# Side-chain requirements for a minibinder against a YhcH/YjgK/YiaL family protein

The site on this Eubacteriales YhcH/YjgK/YiaL family protein mixes nonpolar and charged side chains on its strands with loops rich in polar groups. A binder must cover the nonpolar surface while compensating the polar groups it strips of water.

Target sequence: MIYDNFSNLSAYKGLSKGLDKVIEWAKTHKVEELPLGRTEIDGSRVFVNVMEADTRPEEGAHYEVHRKYIDLQMDLEGSEDILVSSCYTPDANGFDDAADIGFGDGPLGNRSRLGDGMFALFLAGESHMPTVSNGSCTHVKKAVFKILSNEYYDEV

Starting minibinder, 66 residues: NGFFTDAEIERLLRYARRELRRHGLSEEDFERFARVFDDMLYSISIDQTEEAFVALVERFIARLLQ

Predicted complex (target, then binder):
Amino acid sequence: MIYDNFSNLSAYKGLSKGLDKVIEWAKTHKVEELPLGRTEIDGSRVFVNVMEADTRPEEGAHYEVHRKYIDLQMDLEGSEDILVSSCYTPDANGFDDAADIGFGDGPLGNRSRLGDGMFALFLAGESHMPTVSNGSCTHVKKAVFKILSNEYYDEV
Amino acid sequence: NGFFTDAEIERLLRYARRELRRHGLSEEDFERFARVFDDMLYSISIDQTEEAFVALVERFIARLLQ
Repeated sequence: MIYDNFSNLSAYKGLSKGLDKVIEWAKTHKVEELPLGRTEIDGSRVFVNVMEADTRPEEGAHYEVHRKYIDLQMDLEGSEDILVSSCYTPDANGFDDAADIGFGDGPLGNRSRLGDGMFALFLAGESHMPTVSNGSCTHVKKAVFKILSNEYYDEV
Repeated sequence: NGFFTDAEIERLLRYARRELRRHGLSEEDFERFARVFDDMLYSISIDQTEEAFVALVERFIARLLQ
């Protein structure tokens, strides 16, 4: 997991093929100017979803995990906490391959505050709990960059 | 926008309940679906479109009927 300001994103050049695409894209685009919905950076390999959401208490919330995509999450308006865990127990609903997502429970992990240009990057397999209230905002506008892992990058 | 309104969520959940019932699934199965959908709303990793929702319902039903 990486927690940094989006203005420092170029420090992570070479980490993955898809992340390098985001770094290059960010030289000529501003994520805060994107419309709601999906914007493709490298087709289905690298794209960004911009959506609005209401924050939630961590009580009753679940961790999520991806198998193929790296998540880079940031808030464009407002602020939230996002939790990370090194392990989780998958729920009885199983993993949804078409959506590349599974949910489950895990121990309390580190909290990272999003907002003011801060991002959190989660590798495939890193369980995370997004959109958790920190008491300052009840509504956020957020971006999630979906970045296909190197293992799958040339298969599409 | 970029997310479902409360009215849209209510309508989509009524659709899901009818589809599960049509396949012989229980109200308890619907409650499980509703929790999956709620989790996905906070993810923003998936599209919030009616097409994506219908596909989610179909995959959920298919998994239970295996």

All structures and outcomes here are computed predictions, not laboratory measurements. Each design applies one or more swaps to the current lead, the best binder so far.

## Helix 2 and the surrounding positions

The Y42→R design is predicted to perform far worse than the starting binder. In helix 2, Y42 lies against target R56 and T131, with a backbone hydrogen bond to T131. The variant cannot be placed reliably, so lost ring packing and repulsion from R56 are only plausible causes.

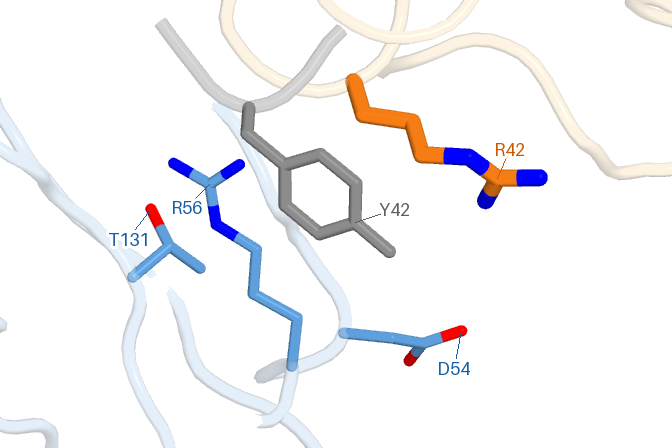
Y42→R overlaid on the earlier pose, with the old side chain gray, the new one orange, and target D54, R56 and T131 blue. Only one of the repeated predictions is pictured each time, with dashes for its possible hydrogen bonds; the text counts only contacts that most of the models share.

The model suggests that F3→L/D39→N/F60→Y leaves affinity far lower than before. In the current lead, loop residue F3 contacts target E52, D39 in helix 2 hydrogen-bonds to target H62, and F60 in helix 3 grazes target N93. No dependable complex emerges, and the swaps' effects cannot be separated.

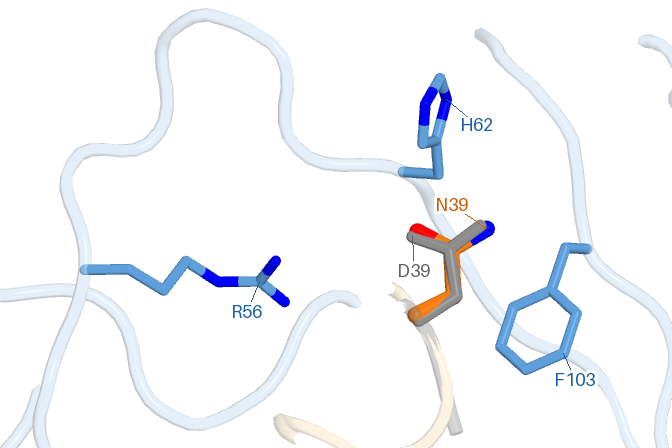
D39→N with target R56, H62 and F103.

Modelled binding moves downward after S45→Y. Loop residue S45 rests against target K146, and tyrosine keeps that contact while reaching target A99 and D100. Binder D39 also gains a salt bridge to target R56. These added contacts do not explain the decline.

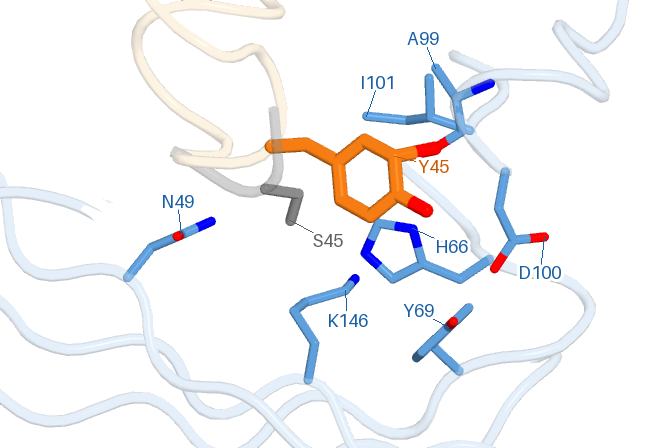
S45→Y with target A99, D100 and K146.

G2→A seems to leave predicted affinity intact. The loop glycine has no persistent partner, whereas alanine meets target M51. The methyl contact apparently adds little, and the swap is not kept.

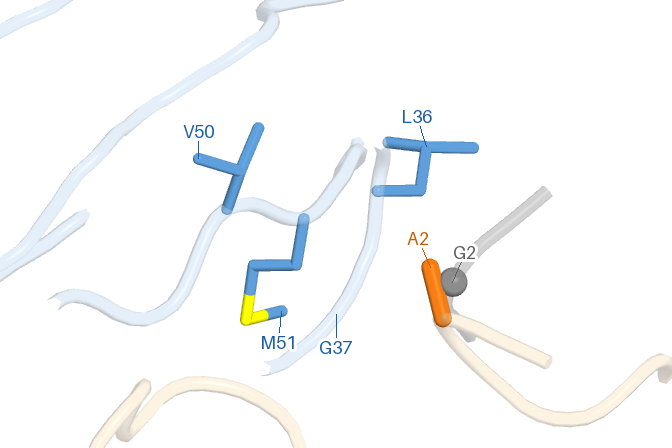
G2→A with target L36, G37, V50 and M51.

For G2→T/R32→Q/Y42→Q, computed affinity is sharply down. Besides enlarging loop position 2, the design replaces helix 2 residues R32, which hydrogen-bonds to target N93, and Y42, which covers target R56 and T131. Its placement is uncertain, and although losing the ring may matter again, no swap is isolated.

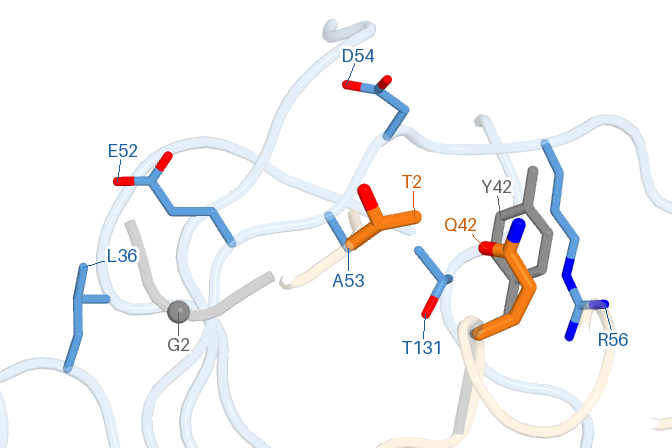
Y42→Q and G2→T overlaid on the earlier pose, with target L36, E52, R56 and T131.

## The binder loops and the helix 2 face

The F3→Q design is predicted to outperform the starting binder and becomes the current lead. Where phenylalanine simply contacts target E52, glutamine lies against both M51 and E52 and hydrogen-bonds to the E52 backbone. An amide probably suits this strand because it can satisfy a backbone polar group, which a phenyl ring cannot. Elsewhere, binder N1 meets target L36, and binder Y42 loses its backbone bond to target T131.

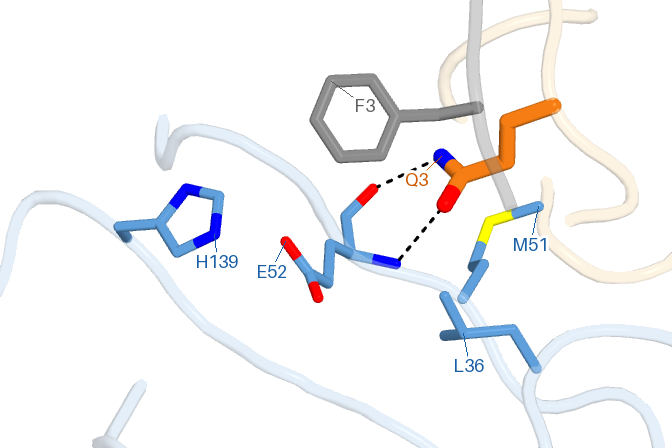
F3→Q with target L36, M51, E52 and H139.

According to the model, S45→N/F60→N/R63→M leaves affinity much lower. In the current lead, S45 hydrogen-bonds to target K146, while in helix 3 F60 skims target N93 and R63 bonds to its backbone. Methionine cannot reproduce that arginine bond, but with combined swaps and no reliable structure, the cause stays open.

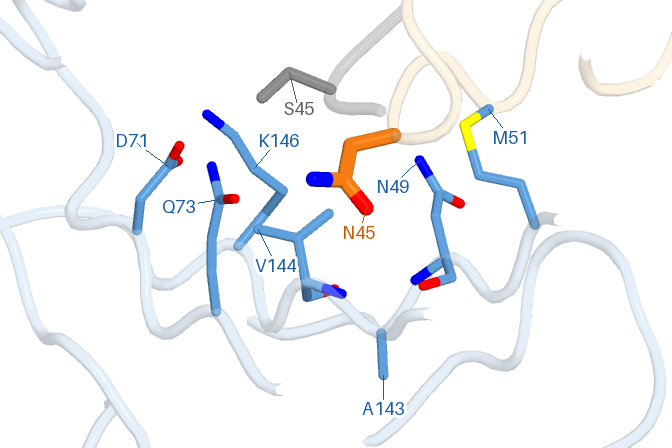
S45→N overlaid on the earlier pose, with target N49, D71, V144 and K146.

With S45→Y, now made on the Q3 lead, predicted binding moves downward. Tyrosine reaches target A99 but gives up serine's contact and hydrogen bond with target K146. Since tyrosine also fares worse when the K146 contact survives, its bulk may be the common problem.

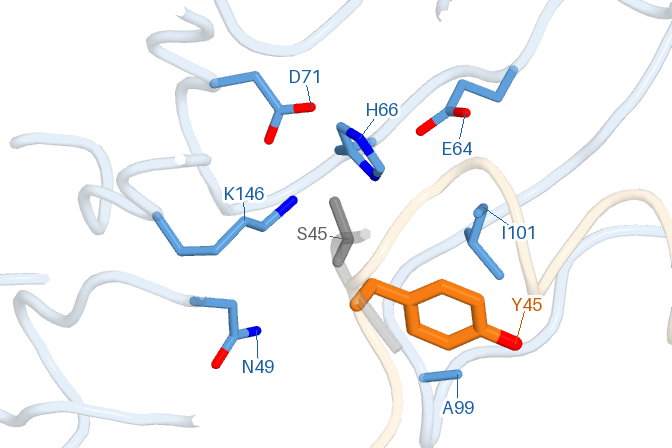
S45→Y with target H66, A99, I101 and K146.

Y42→E appears to diminish computed affinity greatly. It removes the ring lying against target R56 and T131, and no trustworthy binding geometry results. Glutamate could in principle pair with R56, yet both charges fare badly here, suggesting that the aromatic surface is what matters.

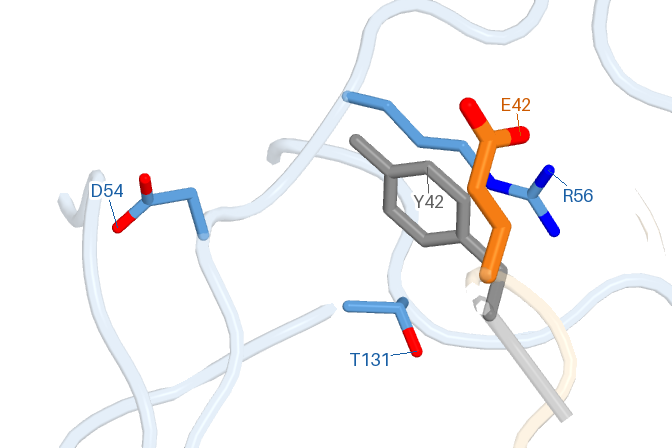
Y42→E overlaid on the earlier pose, with target D54, R56 and T131.

For V36→R, predicted affinity is up, and this design becomes the current lead. The helix 2 valine contacts only target N93. Arginine keeps that contact, lies against target F103, forms a salt bridge with D91 and hydrogen-bonds to the G94 backbone. Its length and charge likely complement this acidic target loop, outweighing the packing lost by binder N1 and R59.

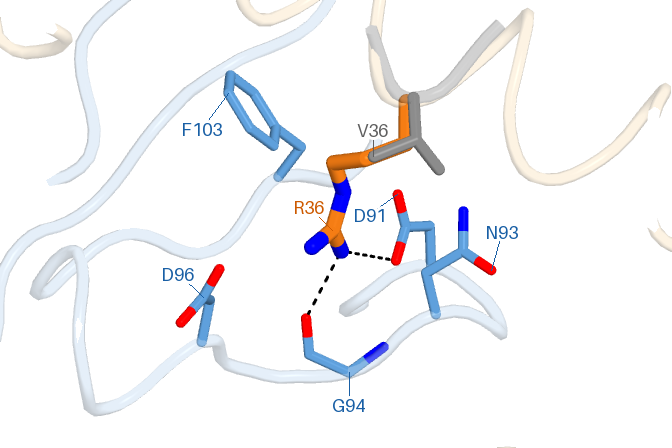
V36→R with target D91, N93, G94 and F103.

The Q3→L/D39→K/M40→N design performs far worse than the current lead in the prediction. Beforehand, Q3 contacts target E52, D39 bonds to target H62, and both D39 and its helix 2 neighbor M40 lean on target F103. Losing the amide, reversing the charge or removing nonpolar cover could each contribute, but the variant's placement is too uncertain to tell.

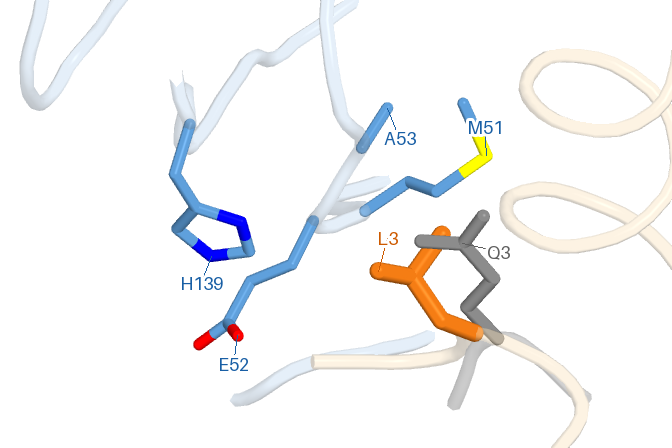
Q3→L overlaid on the earlier pose, with target M51, E52, A53 and H139.

## Helix 2 and the target's strands

The model suggests that D6→P/R35→Q/I44→G leaves affinity far higher, and all three swaps are carried forward. Position 6, in helix 1, has no lasting target contact before or after. In helix 2, Q35 meets target H62, where R35 has no regular partner. Loop residue G44 keeps the backbone hydrogen bond to target N49 but sheds isoleucine's packing against N49 through M51 and K142 through V144.

Nearby, binder M40 gains contact with target D96 and binder Y42 bonds to the target D54 backbone, while binder S43 loses its bond to target E64. Glycine may let the loop and helix settle differently, but no single swap can be credited.

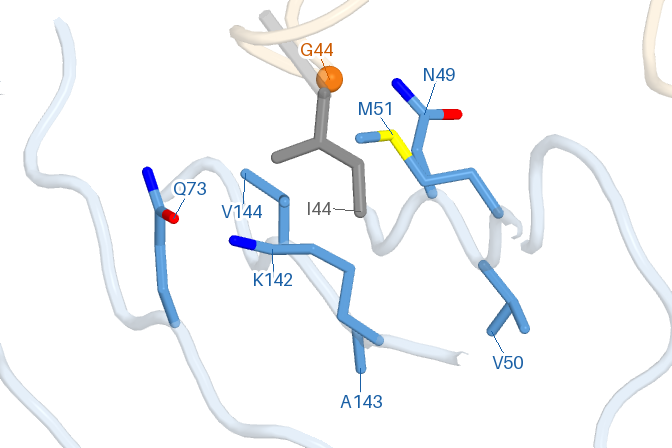
I44→G with target N49, M51, K142 and V144.

Modelled binding moves steeply downward after R32→H/R36→H/S43→F, all in helix 2. H32 makes a backbone hydrogen bond to target N93, which R32 only brushes. H36 stays against target N93 and F103 but loses the D91 salt bridge and G94 bond. F43 presses against target H62, E64, F103 and P130, replacing a serine that makes only glancing contacts. Binder S45 also loses its bond to target K146. The new packing apparently fails to repay the lost polar interactions, though individual effects are unresolved.

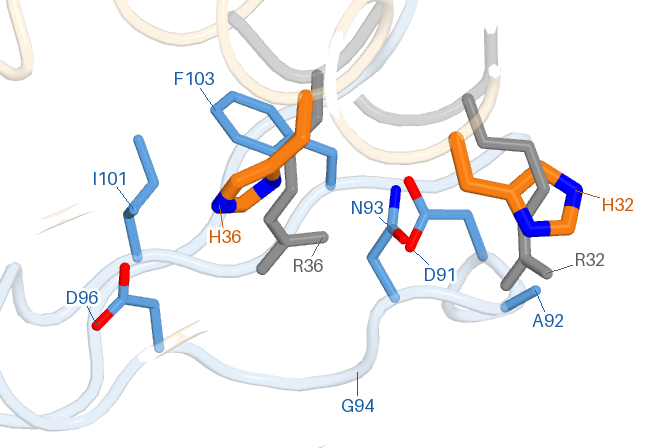
R36→H and R32→H with target D91, N93, G94 and F103.

## The N-terminal loop and the target H62 patch

G2→A, made on the current lead, seems to leave predicted affinity about where it was. Alanine rests against target L36, whereas glycine only skirts L36 and G37. A methyl group is again tolerated without clear benefit, and glycine stays.

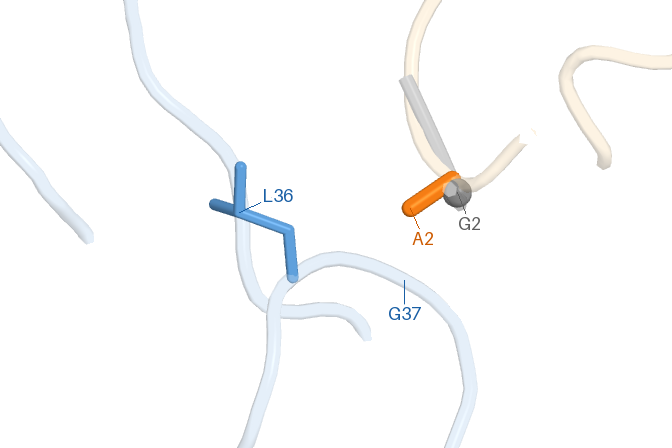
G2→A with target L36 and G37.

For the reversion Q3→F, computed affinity is down. Phenylalanine contacts target L36 in place of M51 and E52, and the E52 backbone bond disappears. This supports the inference that the strand favors a hydrogen-bonding partner.

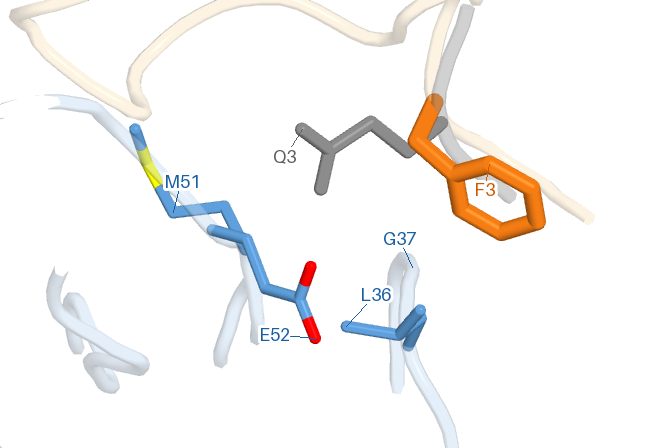
Q3→F with target L36, G37, M51 and E52.

The D39→T design is predicted to perform far worse than the current lead. Threonine stays against target F103 but loses aspartate's contact and hydrogen bond with target H62. Binder Q35 bonds to H62 instead and binder D38 pairs with target R56, while binder M40 leaves target D96 and binder S45 loses its bond to target K146. The replacements apparently cannot substitute for a carboxylate at H62.

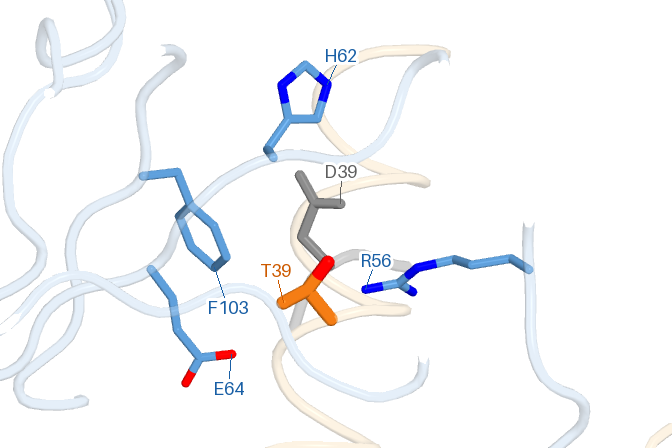
D39→T with target R56, H62, E64 and F103.

## The whole interface

The best design carries F3→Q/D6→P/R35→Q/V36→R/I44→G. It is predicted to bind far better than the starting binder, with a confidently modelled interface.

Final sequence: NGQFTPAEIERLLRYARRELRRHGLSEEDFERFAQRFDDMLYSGSIDQTEEAFVALVERFIARLLQ

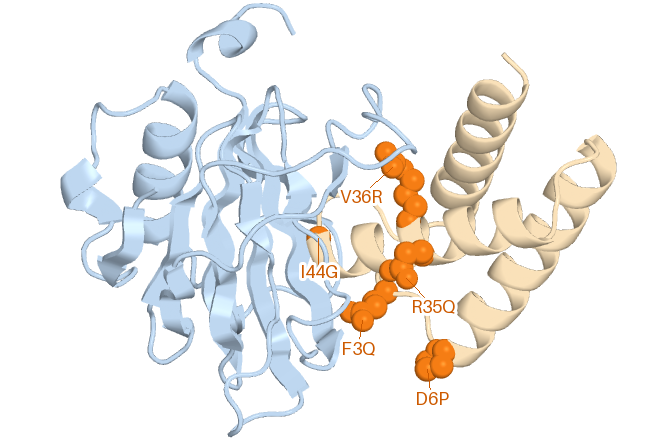
The final complex, with the target pale blue, the binder pale orange, and side chains that differ from the start as orange spheres.

The predictions favor an interface carried by helix 2: arginine at 36 for target D91 and G94, aspartate at 39 for target H62, and tyrosine at 42 against target R56 and T131. In the binder loops, they favor glutamine at 3 for the target E52 backbone and a small polar residue at 45 beside target K146. P6, Q35 and G44 are supported only as a set.

Other modelled contacts are not tested individually. Binder M40 covers target F103, and binder D47, R59 and R63 pair with target R38, D96 and N93, respectively.

The predictions disfavor charged replacements at 42, threonine at 39, phenylalanine at 3 and tyrosine at 45. At this site, they tend to reward well-placed polar partners over added contact alone.